The target was the UbiC transcription regulator-associated domain-containing protein from Sphingomonas.

Target sequence, possibly a single domain: MYALYFRDLSSRESVTIHKSERLAMDELAARVRLGWLDTLGPRSLDPDVMISRYFETEPAYYSIVKISIRKRNQDI

Starting antibody Fv, numbered sequentially along each chain: VH: EVQLQQSGAELVKPGASVKLSCTASGFGFNSPSVHWVKQRPEQGLEWIGRINTYYDSTKYDPKFQGKATITADTSSNTAYLQLSSLTSEDTAVYYCARGLRSFYWGQGTTLTVSS VL: DIVLTQSQKFMSTSVGDRVSVTCKASQNVYKFLAWYQQKPGQSPKALIYSASNRASGVPDRFTGSGSGTDFTLTISNVQSEDLAEYFCQQRYGSPLTFGGGTKLEIK

Modelled complex:
């Protein structure tokens, strides 16, 4: 299991749980697309570029942490 | 703190290949990509490419296509840079780097290609 | 490729001075511009990200400014430990590219 911590450009925070890193990363990419701002420049079709540009902007932040089913921790 | 530990200096002959490594450790690791950068005194810093371990994808500067191969082993948090058909132009310090907002850099690996 | 030009290759200054290092991009990189410090014999260290934000642990005397194509790193109250080479890097386009560097000497 993997926990995705996500803080958007408005400092809103969330934690979601996923069965794999890929599923966590897919959720991250989807949130970045939905919250894209024109001030970041054009949104890239390359997810690596898109995510990099988004998270260069304060206060945006994320982490993905492997978790056990007996314990839940946020990386913040 | 994230730390990037690179493999030791290499002295190799022209025409050979070499594989350099970069191991990430520490708490708060959150970058999807490991980047490789070449530094020579007169040519400065040159981005070679990166590997995104979440998407298992690579991207290279065209200048390094066919020269460089970037791979990763996610179980050991290690990325690799393989350089083939070595020449004196490959003599340089090679850095790995990663980070969301700016790079954290490894300590560098000196590669010397000499007959 | 996006070319970053640091027109000043060498700069010489004294402790307490204020210096500015410039970086010009060949095309709009918005605010996706970083500054690194590389001291002799060391790997680069991040100073500024997103044009104007200081990296963790970087003293207030380092400030970044600019957007688009014209960027400046300003070092106020220069200290002897600021002897280094300073590089800009754009993170907007692929390939990622660096400026040619500016070597700062302290008298």
């Amino acid at each position: 299991m993997y926990a995705l911590y996500f803080r958007d450009l408005s400092s809103r925070e969330s934690v979601t749980i996923h069965k794999s890193e890929r599923l966590a990363m897919d959720e991250l990419a989807a949130r970045v697309r939905l919250g894209w701002l024109d001030t970041l420049g054009p949104r890239s079709l390359d997810p690596d570029v898109m995510i990099s540009r988004y998270f260069e902007t304060e206060p945006a932040y994320y982490s993905i942490v492997k978790i056990s089913i007996r314990k839940r921790n946020q990386d913040i | 703190e994230v730390q990037l530990q690179q493999s030791g200096a290499e002295l190799v002959k022209p025409g050979a290949s070499v594989k350099l490594s970069c191991t990430a450790s520490g708490f708060g690791f959150n970058s999807p990509s490991v980047h490789w950068v070449k530094q020579r005194p007169e040519q400065g810093l040159e981005w070679i490419g990166r590997i995104n371990t979440y998407y298992d994808s690579t991207k290279y500067d065209p200048k390094f296509q066919g020269k460089a191969t970037i791979t990763a082993d996610t179980s050991s948090n290690t990325a690799y840079l393989q350089l083939s058909s070595l020449t004196s132009e490959d003599t340089a310090v090679y850095y790995c780097a990663r980070g969301l907002r700016s790079f954290y850099w490894g300590q560098g690996t000196t590669l010397t290609v000499s007959s | 490729d996006i070319v970053l030009t640091q027109s000043q290759k060498f700069m010489s200054t004294s402790v307490g001075d204020r210096v500015s290092v410039t970086c010009k991009a060949s095309q709009n990189v918005y605010k996706f511009l970083a500054w690194y410090q590389q001291k002799p014999g060391q790997s680069p260290k991040a100073l500024i990200y997103s044009a104007s934000n200081r990296a963790s642990g970087v003293p207030d005397r380092f400030t970044g400014s600019g957007s688009g194509t014209d960027f400046t790193l300003t070092i106020s109250n220069v200290q002897s430990e600021d002897l280094a080479e300073y590089f800009c890097q754009q993170r907007y386009g692929s390939p990622l590219t660096f400026g040619g560097g500016t070597k700062l000497e302290i008298k």

Every structure and outcome here was computed, and none was measured.

The first candidate carried heavy-chain N30G in CDR-H1, where the asparagine hydrogen-bonded to target Y61 and, through its own backbone, to target Y62. Predicted affinity came back flat, so the starting design remained the current lead. The glycine only grazed Y62, while heavy-chain P32 settled against target M25. Either those hydrogen bonds were worth little or the new packing made up for them.

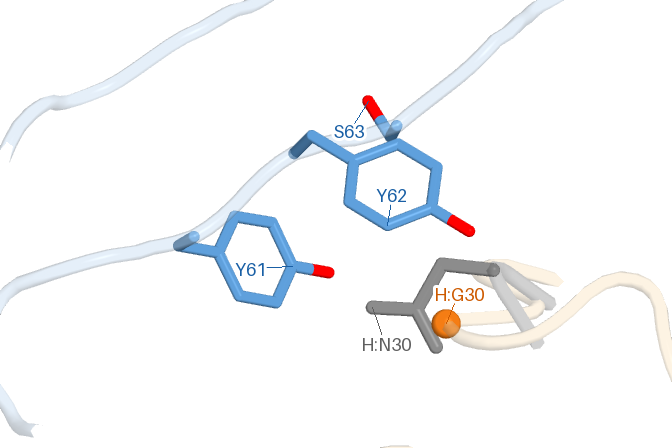
Heavy-chain N30G, with the old side chain in gray, the new residue in orange and target Y61, Y62 and S63 in blue. Dashes in these pictures mark polar contacts in a single prediction; the description keeps to bonds found in a majority of the models.

Heavy-chain Y54M replaced a CDR-H2 tyrosine that rested against target helix residues E21 and M25. Its effect on predicted binding was neutral, and it was not kept. Methionine covered the same two residues, and heavy-chain P32 again met target M25. A flexible hydrophobic side chain could apparently stand in for the ring.

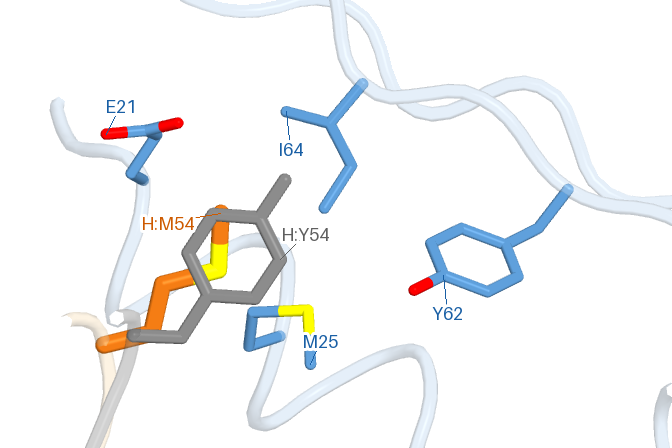
Heavy-chain Y54M beside target E21, M25, Y62 and I64.

Light-chain Y49N changed a framework tyrosine that lay against target E58 and hydrogen-bonded to it. What it produced in the model was essentially unaltered binding, so the tyrosine stayed. The shorter asparagine lost E58 and merely brushed target E56, which suggested that the tyrosine's contact was dispensable.

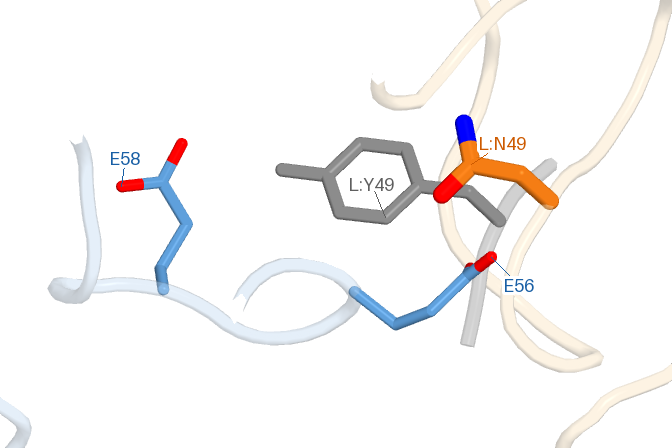
Light-chain Y49N near target E56 and E58.

Heavy-chain K59R exchanged a CDR-H2 lysine that formed a salt bridge with target D46. The takeaway was that predicted binding held steady, and the current lead was unchanged. Arginine made the same bridge, though heavy-chain N30 lost its hydrogen bond to target Y61. Either positive side chain seemed to serve.

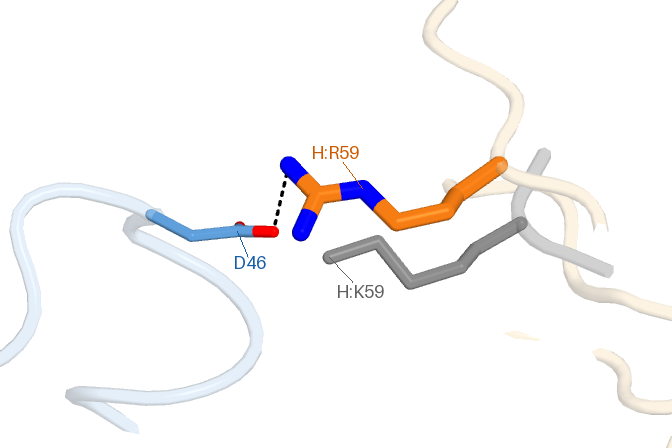
Heavy-chain K59R with target D46.

Light-chain S94D altered a CDR-L3 serine that had no consistent contact with the target. The candidate bearing it was predicted to stick better than the current lead, and took its place. The aspartate sat close to target D46, a pairing of like charges that would ordinarily repel. The contacts did not explain this gain.

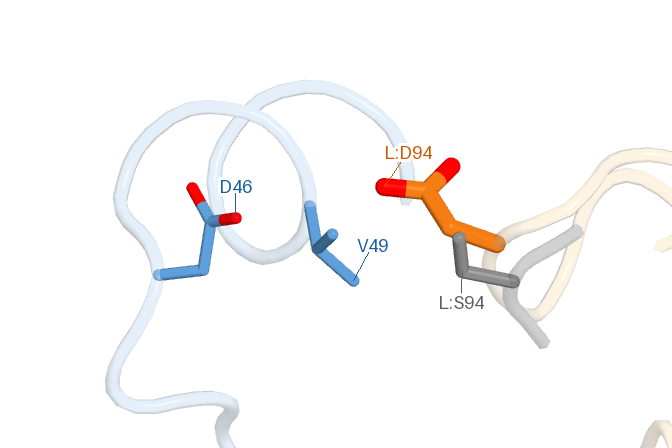
Light-chain S94D near target D46 and V49.

Heavy-chain R50G removed a CDR-H2 arginine that, in the current lead, formed a salt bridge with target D48. Predicted affinity went down, and the arginine was retained. Glycine made no lasting contact with the target. The likely cost was leaving D48 without its positive partner, although glycine may also have loosened the local backbone.

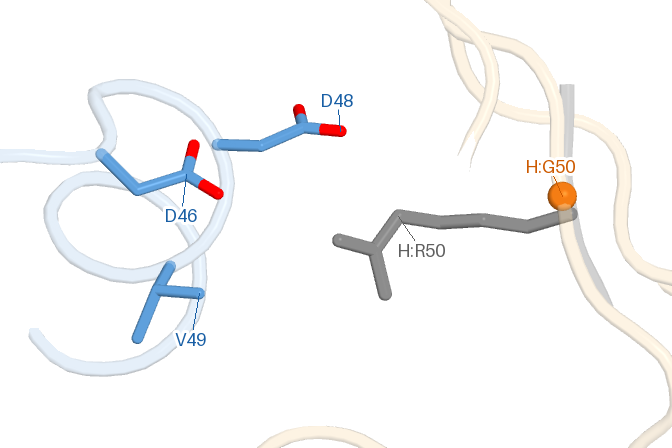
Heavy-chain R50G with target D46, D48 and V49.

Heavy-chain S33Q lengthened a CDR-H1 serine that had no stable hold on the target in the current lead. The effect on computed binding was positive, and the substitution was carried forward alongside light-chain S94D. Glutamine hydrogen-bonded to target D48 and S52 and also leaned against D48. Its extra reach probably let the amide engage both residues, which lay about one helical turn apart. The gain came even though heavy-chain N30 lost its backbone hydrogen bond to target Y62 and heavy-chain K59 lost its bridge to target D46.

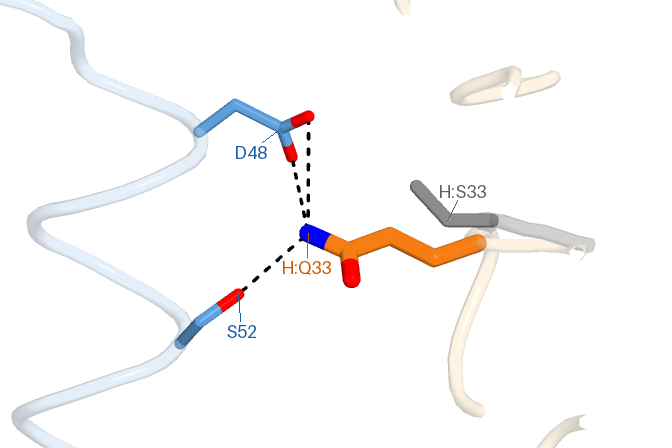
Heavy-chain S33Q beside target D48 and S52.

Heavy-chain L100I reshaped a CDR-H3 leucine nestled among target F55, Y61 and Y62. What resulted was about the same predicted binding, so leucine stayed. Isoleucine, which branches closer to the backbone, kept the two tyrosines but lost F55, while heavy-chain P32 picked up target M25 and Y62. This aromatic patch appeared to accept either aliphatic shape, perhaps with some compensation from the proline.

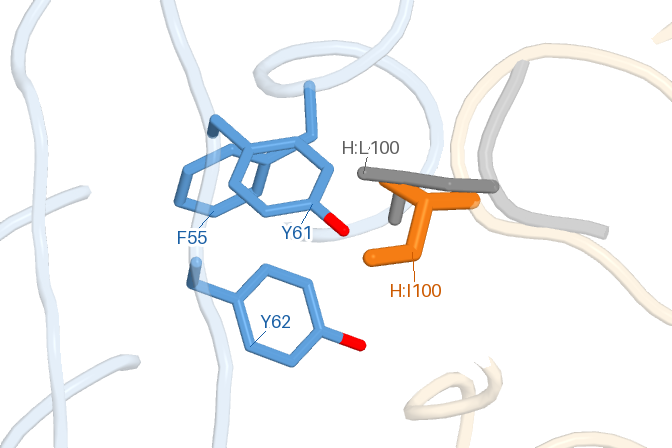
Heavy-chain L100I with target F55, Y61 and Y62.

Light-chain Y92N replaced a CDR-L3 tyrosine that lay against target P42 and R53 and hydrogen-bonded to R53 through its own backbone. The upshot was that modelled binding held level, and the substitution was set aside. Asparagine gave up the packing but preserved the backbone bond, and heavy-chain Y55 gained contact with target R22. That bond needs no particular side chain, which may be why the ring could be spared.

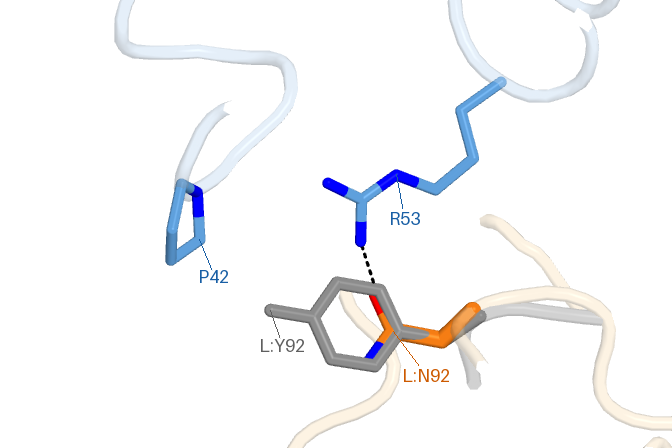
Light-chain Y92N beside target P42 and R53.

Light-chain Y49D changed the framework tyrosine that hydrogen-bonded to target E58. This candidate was expected to stick worse than the current lead and was dropped. The aspartate ended up near target E56. Elsewhere, light-chain F32 lost contact with target L40, and heavy-chain R101 was no longer close to the like-charged target R7. Since the similarly sized asparagine had been tolerated here in the starting design, charge repulsion was a likelier cause than loss of the ring.

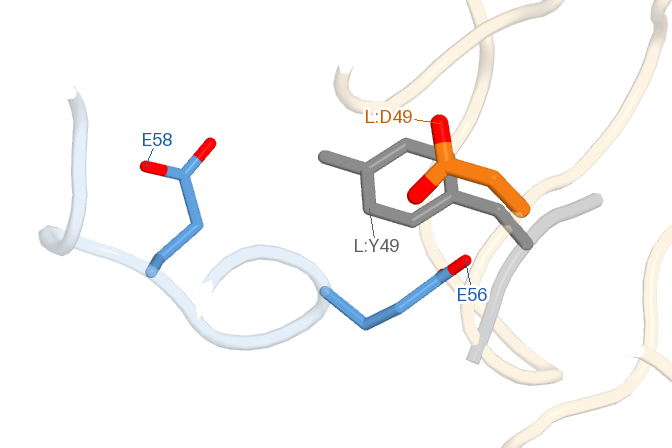
Light-chain Y49D near target E56 and E58.

Light-chain R91H swapped out a CDR-L3 arginine that pressed against target E56 and formed a salt bridge with it. Computed affinity fell, so the current lead stood. Histidine still touched E56 and hydrogen-bonded to it, but being mostly uncharged at neutral pH, it probably could not replace the ion pair. Heavy-chain Q33 also lost its hydrogen bond to target D48, which may have contributed. New contacts from heavy-chain P32 to target M25, and from heavy-chain Y55 to target R22 and D26, did not make up the difference.

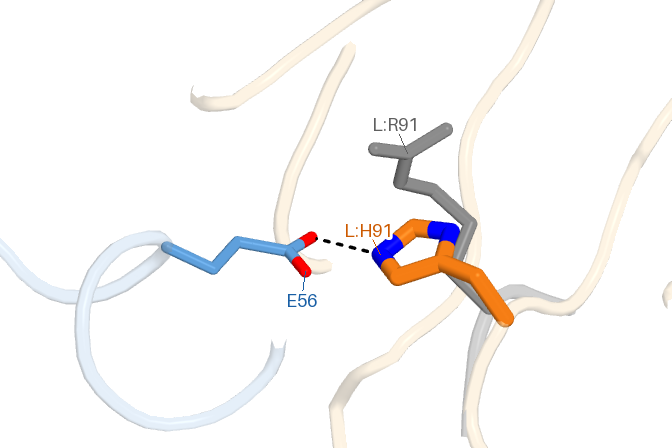
Light-chain R91H with target E56.

Light-chain Y30D replaced a CDR-L1 tyrosine lying across target loop residues G41 and P42. Its effect on predicted binding was negative, and it was discarded. Aspartate only skimmed target L40 and G41. Light-chain F32 stopped packing against target L40, as did light-chain R91 against target E56, while heavy-chain P32 and Y55 gained the same contacts as in the previous candidate. From this result alone, either the lost packing or the added charge could have been responsible.

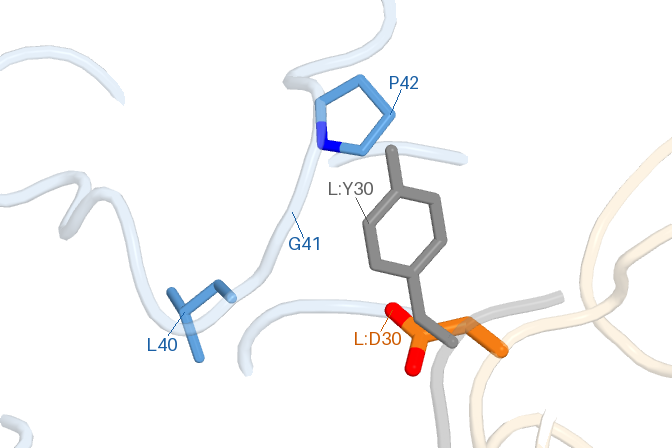
Light-chain Y30D beside target L40, G41 and P42.

Light-chain Y30T put threonine in place of that same tyrosine over target G41 and P42. What this produced was much the same predicted binding as the current lead, which kept its tyrosine. Threonine found no regular partner on the target, and light-chain F32 and R91 lost the same packing as with aspartate. Heavy-chain P32, R50 and Y55 gained packing against target M25, D48 and R22, respectively. Both substitutions removed the ring, so the aspartate's penalty more plausibly came from its charge.

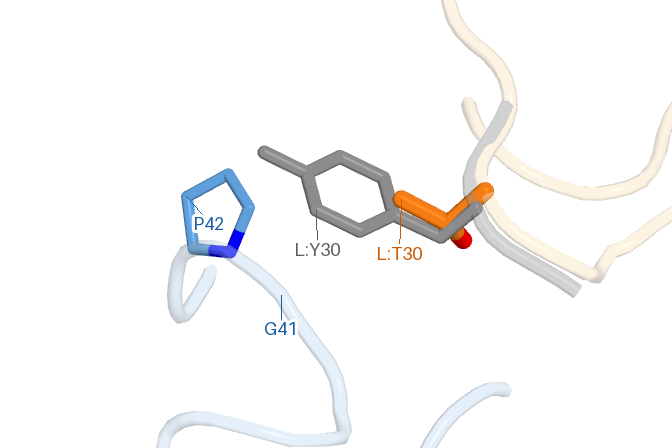
Light-chain Y30T near target G41 and P42.

Light-chain D94S returned the CDR-L3 aspartate near target D46 to serine. The takeaway was that modelled binding deteriorated, so aspartate stayed. Serine again had no consistent target contact, while heavy-chain N30 gained packing against target Y61. The preference for aspartate had now appeared in both directions, with and without heavy-chain S33Q, yet the contacts still offered no reason for it.

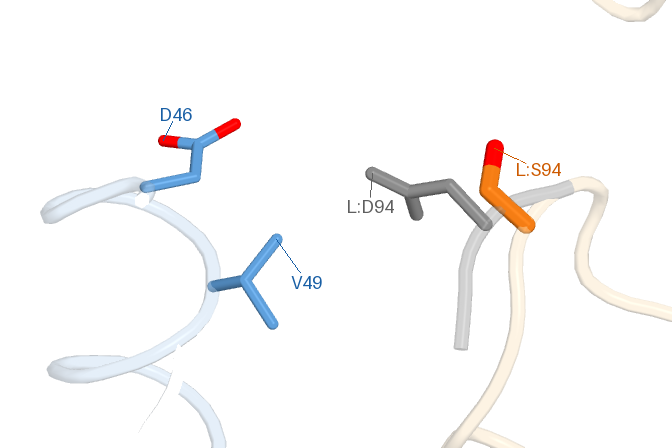
Light-chain D94S with target D46 and V49.

Light-chain K31H changed a CDR-L1 lysine that hydrogen-bonded to target T57. The candidate bearing it was predicted to stick about as well as the current lead and was not adopted. Histidine kept the bond to T57 and added contact with target L40. A positive charge seemed unnecessary here, and the extra packing brought no evident benefit.

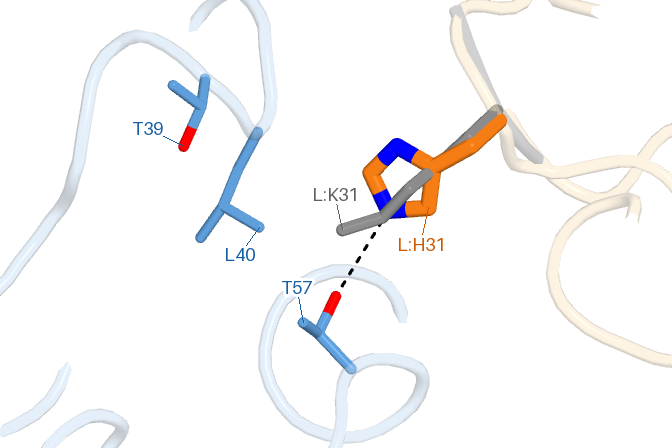
Light-chain K31H beside target T39, L40 and T57.

Heavy-chain Y55L replaced a CDR-H2 tyrosine that rested on target M25 and P47, with one hydrogen bond from its own backbone to target R22 and another to the backbone of M25. Predicted affinity went up, and this candidate became the current lead. Leucine made neither hydrogen bond but fitted against target M25, P47 and D48. A compact aliphatic side chain probably suited the nonpolar surface of the methionine and proline better, with no hydroxyl to strip of water.

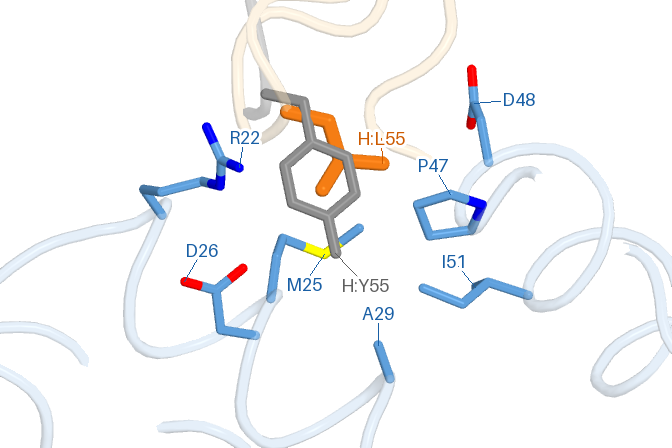
Heavy-chain Y55L among target residues including R22, M25, P47 and D48.

The best design overall combined light-chain S94D with heavy-chain S33Q/Y55L. It was predicted to bind far better than the starting design, with moderate confidence in the modelled interface.

Final sequence: VH: EVQLQQSGAELVKPGASVKLSCTASGFGFNSPQVHWVKQRPEQGLEWIGRINTYLDSTKYDPKFQGKATITADTSSNTAYLQLSSLTSEDTAVYYCARGLRSFYWGQGTTLTVSS VL: DIVLTQSQKFMSTSVGDRVSVTCKASQNVYKFLAWYQQKPGQSPKALIYSASNRASGVPDRFTGSGSGTDFTLTISNVQSEDLAEYFCQQRYGDPLTFGGGTKLEIK

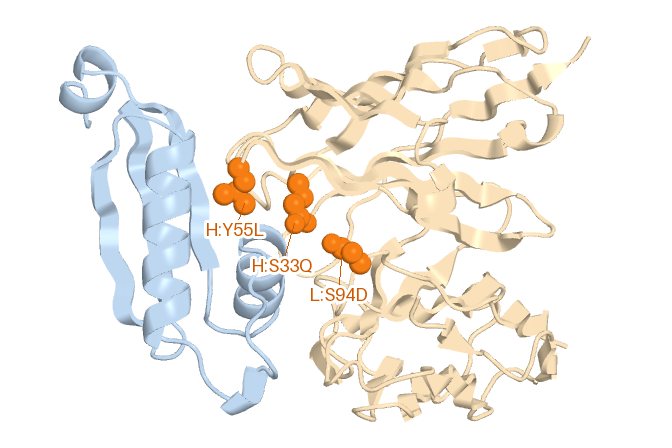
The whole final complex, with the target in pale blue, the binder in pale orange, and heavy-chain S33Q/Y55L and light-chain S94D as orange spheres.

The predictions favored a binder that supplied partners for the target's acidic residues. The clearest cases were the arginines, heavy-chain R50 facing target D48 and light-chain R91 facing target E56. Around D48, they also favored a polar side chain long enough to reach target S52, as heavy-chain Q33 did. Heavy-chain N52 hydrogen-bonded to D48, and heavy-chain R101 bridged to target E58 while bonding to the target backbone, but neither was varied, so their importance was only inferred from contacts.

At the nonpolar patches, the predictions favored leucine over tyrosine at heavy-chain 55. They accepted tyrosine or methionine at heavy-chain 54 against target M25, and leucine or isoleucine at heavy-chain 100 against the target's aromatic cluster. Light-chain Y30, Y49 and Y92 could each give way to a smaller, neutral polar residue, though these were only tried singly.

The changes the predictions disfavored were giving up the arginine at heavy-chain 50 or light-chain 91, and placing aspartate at light-chain 30 or 49. That caution about acids did not extend to light-chain 94, where aspartate was preferred to serine despite its acidic neighbor on the target.